Side-chain swaps in a nanobody modelled against an acyl carrier protein

The starting design was a 126-residue nanobody (VHH), positioned against a largely helical patch of an acyl carrier protein from Pseudomonadota. All structures and binding outcomes described here came from computation, and none was tested at the bench. Residues are numbered sequentially along each chain, without an antibody numbering scheme.

Target sequence: MSTKLESEVISVVESALELKPGQLGAESKAEEIEKWDSLGQLSILVALDKLFDGKIATITDMAEADSMPRILAILRQHALI

Starting nanobody sequence: QVQLQESGGGLVQAGGSLRLSCAASGNISSFINMGWYRQAPGKERELVASILILGFTYYADSVKGRFTISRDNAKNTVYLQMNSLKPEDTAVYYCAAALKPGRSILRLEEEDADYWGQGTQVTVSS

Here is the predicted structure of the unmutated complex.
């Protein structure tokens, strides 16, 4: 229904990874971030699914999205941001 | 003392369908990943499908479009709907479950499974 801002998504992912404010940006990649391992990826998915009212679990491509550019692109593709 | 119990296997003709179920018993939290492996005689055990706690699925290429995995988190139960069965699908099917995420987020890798069922035979006749 209502879309979310890109900055809200970045903040949610940052918090899910237990990063300090400002440590995650729109170009961040899992390979650059130690906390973005398989547990971190699951935490991101849980947090994003909550942010988008359960819609993320229906988007198969999101499960393996391991960078902010990829996550944001998928969300835009599905009109969620 | 978690136990996984498969059911629903049997003999079916090619083109037919079967639905496998795997129920976990014991007082446990929800599994992060649950799935199905199969092993045909003389072959290595292979991952058929797995489903993450949020509902993300993985399918082996050989079963995509024919098999559907689903789960009921409240019952700690995973299902495999097997349609358009082929003789090549003949195998013992094993339920597997993991309490924690493994090296792969989607795939329930064999080394990451914490629990295994005893297996159920699926035989597809031509």
């Amino acid at each position: 229904m209502s879309t979310k801002l890109e900055s809200e998504v970045i903040s949610v992912v940052e918090s899910a990874l237990e990063l300090k404010p400002g440590q995650l940006g729109a170009e961040s990649k899992a390979e650059e971030i130690e906390k973005w391992d398989s547990l971190g990826q699951l935490s991101i998915l849980v947090a994003l699914d909550k942010l988008f009212d359960g819609k993320i679990a229906t988007i198969t491509d999101m499960a393996e999205a391991d960078s902010m550019p990829r996550i944001l692109a998928i969300l835009r593709q599905h009109a969620l941001i | 003392q978690v136990q996984l119990q498969e059911s629903g296997g049997g003999l079916v003709q090619a083109g037919g369908s079967l639905r496998l179920s795997c129920a976990a018993s014991g007082n446990i939290s929800s599994f992060i990943n649950m799935g199905w492996y199969r092993q045909a005689p003389g072959k290595e055990r292979e991952l058929v499908a797995s489903i993450l706690i949020l509902g993300f699925t993985y399918y082996a290429d050989s079963v995509k479009g024919r098999f559907t995995i689903s789960r009921d988190n409240a019952k700690n139960t995973v299902y495999l709907q097997m349609n358009s069965l082929k003789p090549e699908d003949t195998a013992v099917y094993y339920c597997a479950a993991a309490l924690k995420p493994g090296r792969s987020i989607l795939r329930l890798e064999e080394e990451d499974a914490d629990y295994w069922g005893q297996g159920t035979q699926v035989t597809v006749s031509s």

All three binding loops reached the target. In CDR1, Ile32 rested against target Leu42. In CDR2, Leu54 lay against target Leu45 and Val46, while Phe56 covered target Leu45, Ile56, Ala57, Thr60 and Ala63. In CDR3, Pro101 met target Ser38 and Leu39, the backbone of Gly102 formed a hydrogen bond with target Ser38, Ile105 touched target Leu42, and Leu106 sat against target Ala63 and Glu64. Each round made one or more swaps in the parent, meaning the best design up to that point, and was judged against it.

Round 1 made the swap p.Phe56Trp, and the binder ended up with weaker predicted binding. Binder Phe56 had occupied the mostly nonpolar surface between target Leu45, Ile56 and Ala63, but the tryptophan variant could not be placed reliably on the target. Tryptophan keeps the aromatic character while adding a second ring, which suggested that the site had little room to spare. The parent was kept.

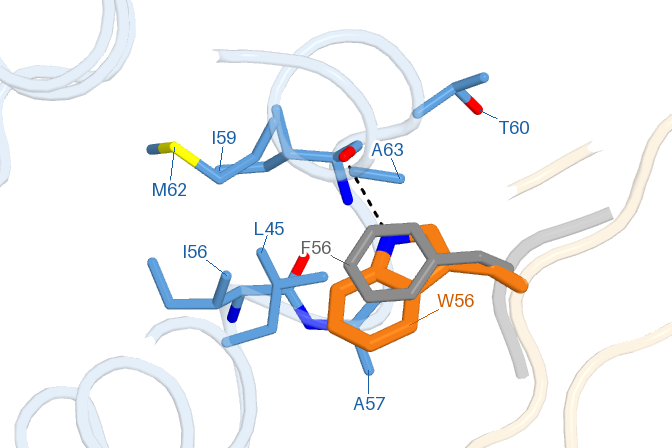
The p.Phe56Trp swap, with the old side chain in gray, the new one in orange and target residues, including Leu45, Ile56, Ala57, Thr60 and Ala63, in blue. Throughout, dashed lines are the polar contacts of just the one model drawn; only those that persist from model to model count as bonds in the text.

Carrying p.Gly102Ser in round 2, the modelled complex appeared about as stable as that of the parent. The backbone hydrogen bond to target Ser38 was lost, and the new serine only grazed that residue. Meanwhile, binder Ile105 exchanged its contact with target Leu42 for contacts with target Ser38 and Gln41. Either this rearrangement made up for the bond or the bond had contributed little. The swap was not retained.

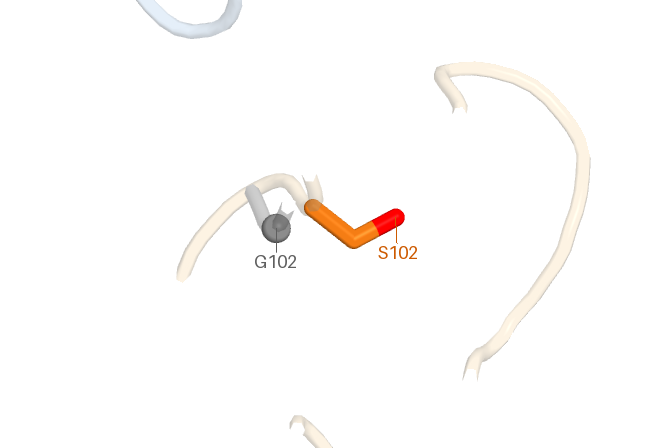
The p.Gly102Ser swap, with no target residue near enough to be drawn.

With p.Phe56Gly in round 3, the complex was predicted to be far more loosely bound. Glycine removed the whole side chain that had spanned target Leu45, Ile56, Ala57, Thr60 and Ala63, and no dependable binding geometry emerged. Taken with round 1, this implied that the site needed filling by a nonpolar group of limited size. The parent stood.

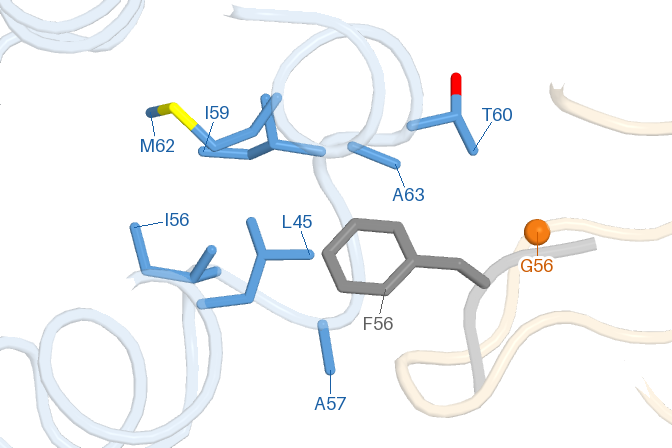
The p.Phe56Gly swap, shown with target Leu45, Ile56, Ala57, Thr60 and Ala63.

In round 4, p.Ile105Leu pushed predicted binding upward. Binder Ile105 had contacted target Leu42, and the leucine held that contact while also reaching target Gln41. The two side chains have the same composition, but leucine branches one carbon farther from the backbone, which probably let it settle better along the target helix. This variant became the parent.

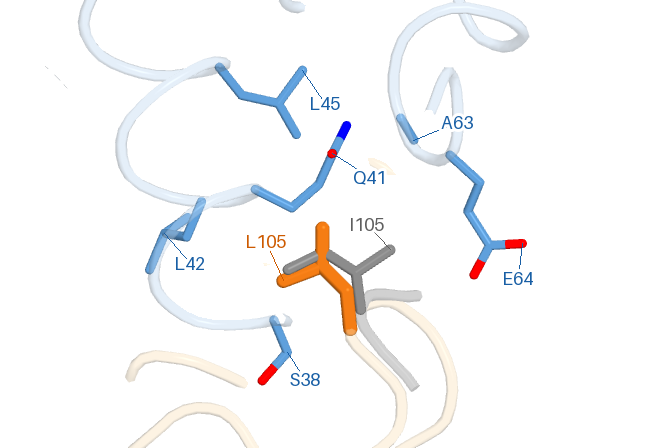
The p.Ile105Leu swap, shown with target Ser38, Gln41, Leu42 and Leu45.

When p.Pro101Tyr was made in round 5, predicted recognition of the target deteriorated sharply. Binder Pro101 had nestled against target Ser38 and Leu39, whereas the position of the tyrosine variant was left uncertain. Proline is compact and restrains the backbone, so the swap may have both crowded the start of the target helix and loosened CDR3. It was discarded.

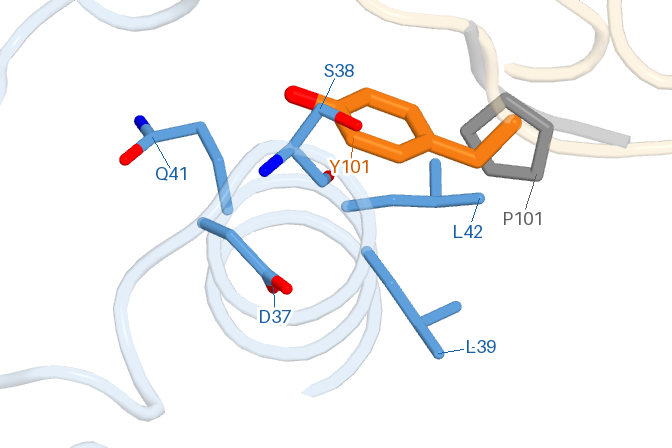
The p.Pro101Tyr variant laid onto the pose of the parent, shown with target Asp37, Ser38, Leu39, Gln41 and Leu42.

Round 6 introduced p.Phe56Leu + p.Arg103Ile + p.Leu106Gly, which greatly decreased the computed affinity. In the parent, Phe56 had filled the site around target Ile56, Arg103 had only brushed target Ser38, and Leu106 had lain against target Ala63 and Glu64. The variant had no trustworthy placement. Shrinking two nonpolar side chains that both met target Ala63 could have left that region uncovered, but no single swap could be blamed. None was retained.

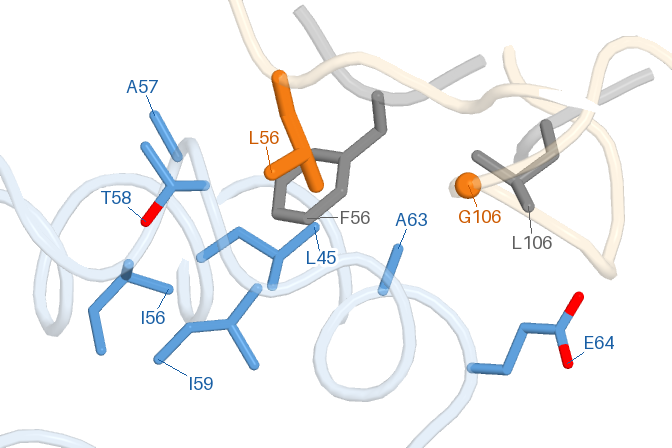
The p.Phe56Leu and p.Leu106Gly swaps, shown with target Leu45, Ile56, Ala57, Ala63 and Glu64.

As for p.Phe56Leu + p.Ser104Ala + p.Leu105Lys, in round 7, the binder ended up with much weaker predicted binding. Binder Ser104 had made no lasting contact, but Leu105 had lain along target Gln41 and Leu42, where a charged lysine would be costly to bury. The variant's pose was unresolved. Because p.Phe56Leu was shared with round 6, it too was suspect, although neither round tested it alone. The parent was unchanged.

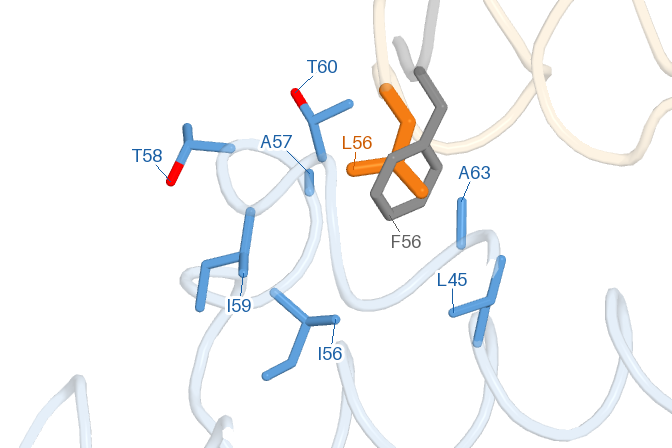
The p.Phe56Leu swap, shown with target Leu45, Ile56, Ala57, Thr60 and Ala63.

Carrying p.Leu54Tyr in round 8, the modelled complex appeared far less stable than that of the parent. Binder Leu54 had made aliphatic contacts with target Leu45 and Val46, and with tyrosine the binder found no well-defined seat. A long, rigid ring ending in a hydroxyl was probably a poor match for this stretch of helix. The swap was dropped.

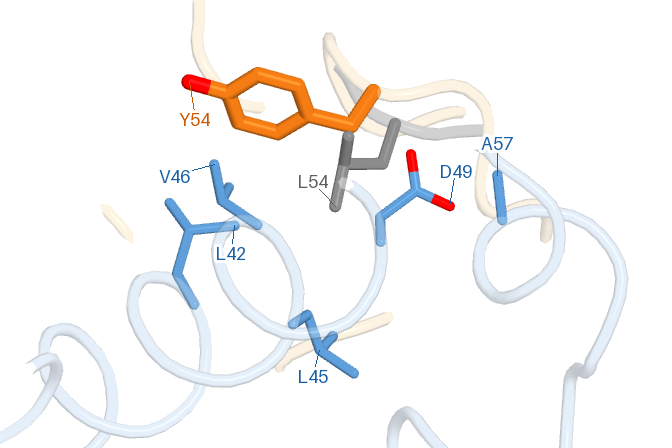
The p.Leu54Tyr swap, shown with target Leu42, Leu45, Val46, Asp49 and Ala57.

With p.Leu54Pro + p.Ser104Asn + p.Leu105Phe in round 9, the complex was predicted to be much more loosely bound. The swaps replaced the binder leucines that had met target Leu45 and Val46 on one side and target Gln41 and Leu42 on the other, along with a serine outside the interface. No credible arrangement was obtained. Proline may have distorted CDR2, or phenylalanine may have crowded the helix, but the effects could not be separated. The parent was again kept.

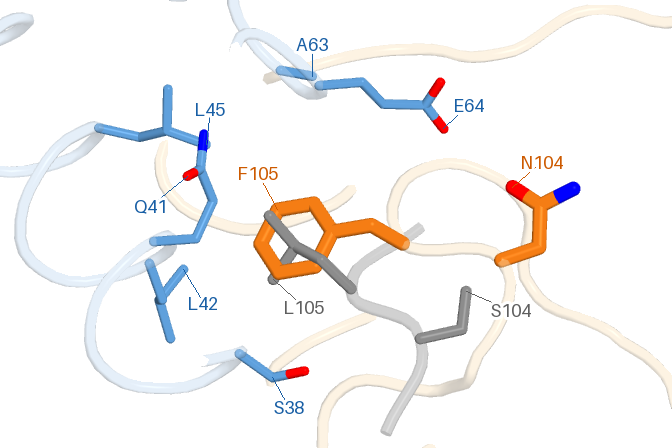
The p.Leu105Phe and p.Ser104Asn swaps, shown with target Ser38, Gln41, Leu42 and Leu45.

In round 10, p.Arg103Ala left predicted binding essentially where it was. Binder Arg103 had been in marginal contact with target Ser38, and the alanine formed a hydrogen bond to that serine through its backbone. Losing a long, charged side chain at no evident cost suggested that it had done little at the interface, although the new bond may have offset a loss. The swap was not carried forward.

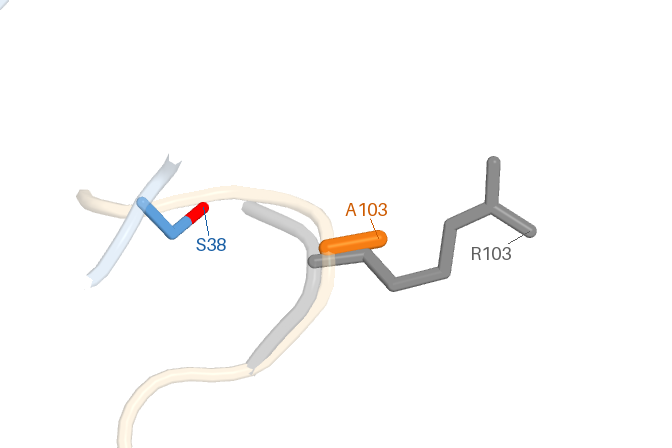
The p.Arg103Ala swap, shown with target Ser38.

When p.Leu54Ile + p.Phe56Met + p.Arg103Tyr were made in round 11, predicted recognition of the target improved. Binder Ile54 kept the contact with target Val46, gave up target Leu45 and reached target Asp49 and Ala57. Binder Met56 held target Leu45, Ile56, Ala57 and Thr60 but not Ala63, and Tyr103, like the arginine, only skimmed target Ser38. Elsewhere in the binder, Pro101 gained target Leu42, Leu105 gained target Leu45, and Leu106 traded target Glu64 for Thr60. Methionine is long, nonpolar and flexible, and together with the isoleucine it may have let both loops seat more closely. The gain could not be assigned to any one swap, and all three passed into the new parent.

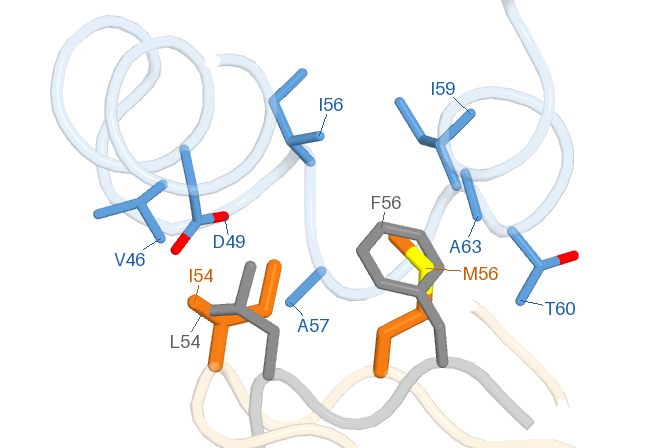
The p.Phe56Met and p.Leu54Ile swaps, shown with target Val46, Asp49, Ile56, Ala57 and Thr60.

Round 12 introduced p.Pro101Trp, which greatly decreased the computed affinity. Binder Pro101 had by then been touching target Ser38, Leu39 and Leu42, and the tryptophan variant could not be positioned with any certainty. As with tyrosine in round 5, a large aromatic group seemed unable to replace a small ring that also shaped the loop. The proline stayed.

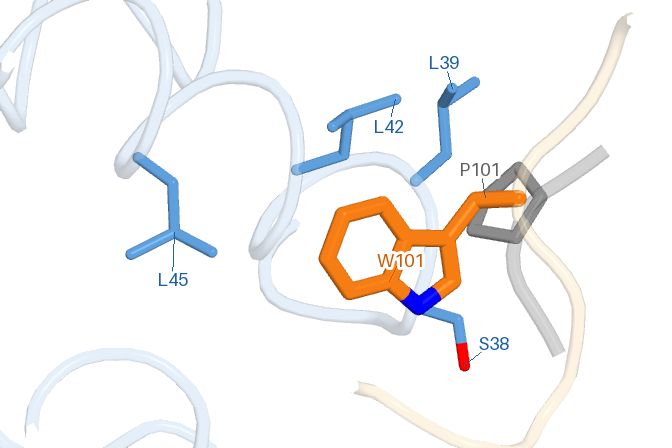
The p.Pro101Trp swap, shown with target Ser38, Leu39, Leu42 and Leu45.

As for p.Leu52Phe, in round 13, the binder ended up with far weaker predicted binding. Binder Leu52 had barely reached target Leu45, whereas the phenylalanine pressed against both target Leu42 and Leu45, and binder Met56 gained target Ala63. These added contacts did not explain the result, and they showed that more nonpolar contact need not mean a better design. The swap was rejected.

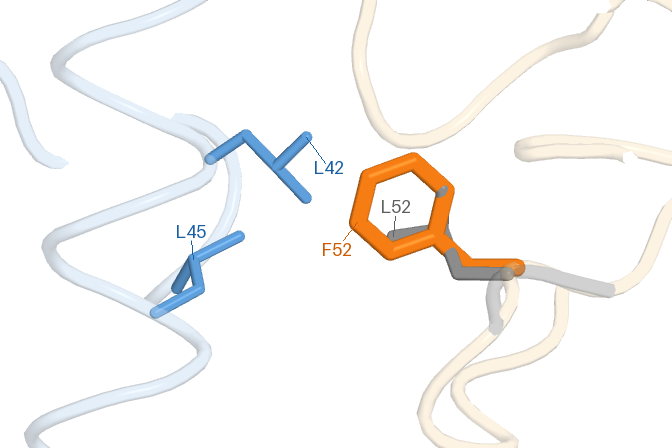
The p.Leu52Phe swap, shown with target Leu42 and Leu45.

Carrying p.Ile54Lys + p.Gly55Met + p.Leu105Asp in round 14, the modelled complex appeared much less stable than that of the parent. Binder Ile54 had contacted target Val46, Asp49 and Ala57, Gly55 had lightly touched target Ala57, and Leu105 had covered target Gln41, Leu42 and Leu45. The variant lacked a reliable pose. Although lysine might in principle pair with target Asp49, placing charges at two largely nonpolar sites was a plausible cause, with the methionine's share unknown. None of the swaps was kept.

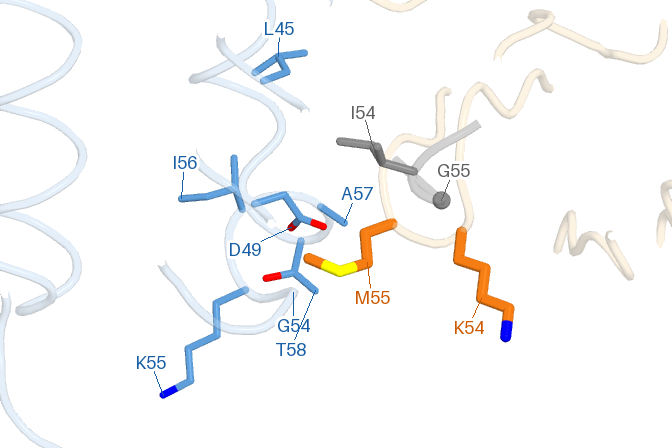
The p.Ile54Lys and p.Gly55Met swaps, with the variant laid onto the pose of the parent, shown with target Leu45, Asp49, Lys55, Ile56 and Ala57.

With p.Gly55Trp in round 15, the complex was predicted to be more loosely bound. Despite its size, the tryptophan made only the same glancing contact with target Ala57 as the glycine, while neighboring binder Ile54 lost target Asp49 and Ala57. Glycine permits backbone angles that other residues disfavor, so replacing it may have shifted the CDR2 turn. The parent was retained.

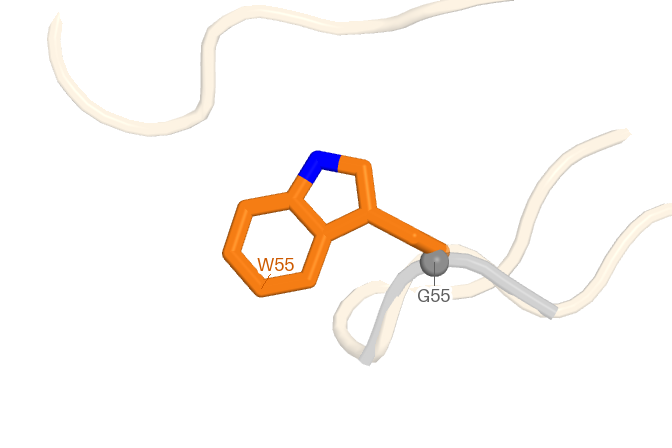
The p.Gly55Trp swap, with no target residue near enough to be drawn.

In round 16, p.Ile54Thr pushed predicted binding steeply downward. Where binder Ile54 had sat firmly against target Val46, Asp49 and Ala57, the threonine made only faint contact with target Leu42, Val46 and Ala57. Binder Met56 also lost target Thr60, and Pro101 lost target Leu42. Threonine branches like isoleucine but is shorter and polar, which suggested that nonpolar bulk here helped seat both loops. The swap was not adopted.

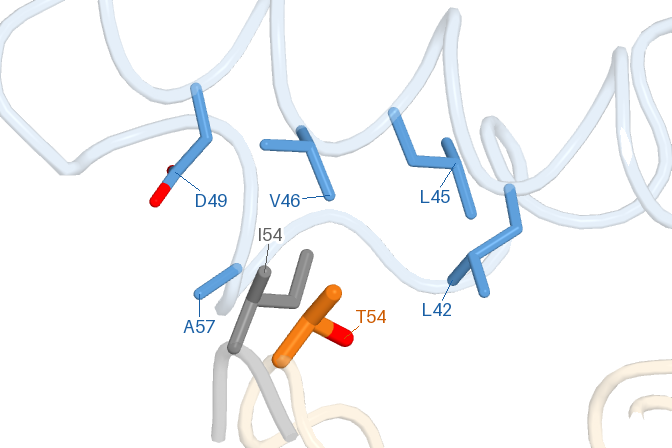
The p.Ile54Thr swap, shown with target Leu42, Leu45, Val46, Asp49 and Ala57.

The best design overall was that of round 11, which differed from the start by p.Leu54Ile + p.Phe56Met + p.Arg103Tyr + p.Ile105Leu. Its predicted binding was far better than that of the starting design, although its modelled interface carried only moderate confidence.

Final nanobody sequence: QVQLQESGGGLVQAGGSLRLSCAASGNISSFINMGWYRQAPGKERELVASILIIGMTYYADSVKGRFTISRDNAKNTVYLQMNSLKPEDTAVYYCAAALKPGYSLLRLEEEDADYWGQGTQVTVSS

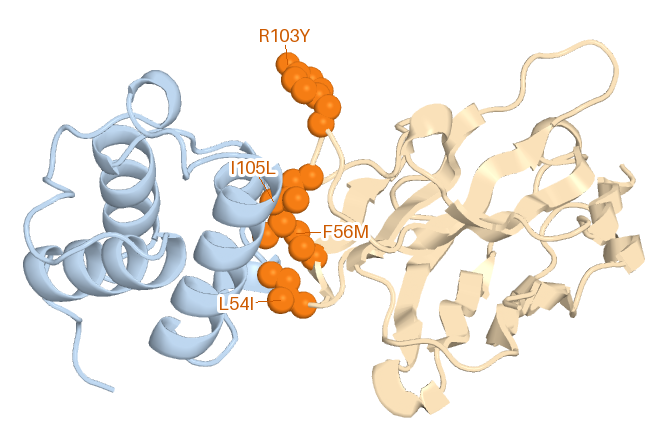
The whole final complex, with the target in pale blue, the binder in pale orange and the side chains that differ from the start as orange spheres.

For this target, the predictions favored medium-sized nonpolar side chains fitted closely to the helical surface. In CDR2, they favored isoleucine or leucine at binder position 54, beside target Val46, and methionine or phenylalanine at position 56, over target Leu45, Ile56, Ala57 and Thr60, with glycine between them. The best design paired Ile54 with Met56. In CDR3, they favored proline at position 101, against target Ser38, Leu39 and Leu42, and leucine at position 105, along target Gln41, Leu42 and Leu45. Binder Ile32, on target Leu42, and Leu106, on target Thr60 and Ala63, completed the nonpolar interface, but neither was varied alone. Binder position 103 tolerated quite different side chains, and the hydrogen bond from Gly102 to target Ser38 did not appear indispensable.

The predictions disfavored enlarging binder positions 52, 54, 55, 56 or 101 with aromatic rings, removing the side chain at 56, and placing a small polar residue at 54. Charged residues at 54 or 105, and leucine at 56, also appeared only in poorly performing designs, but always alongside other swaps, so the case against them was weaker.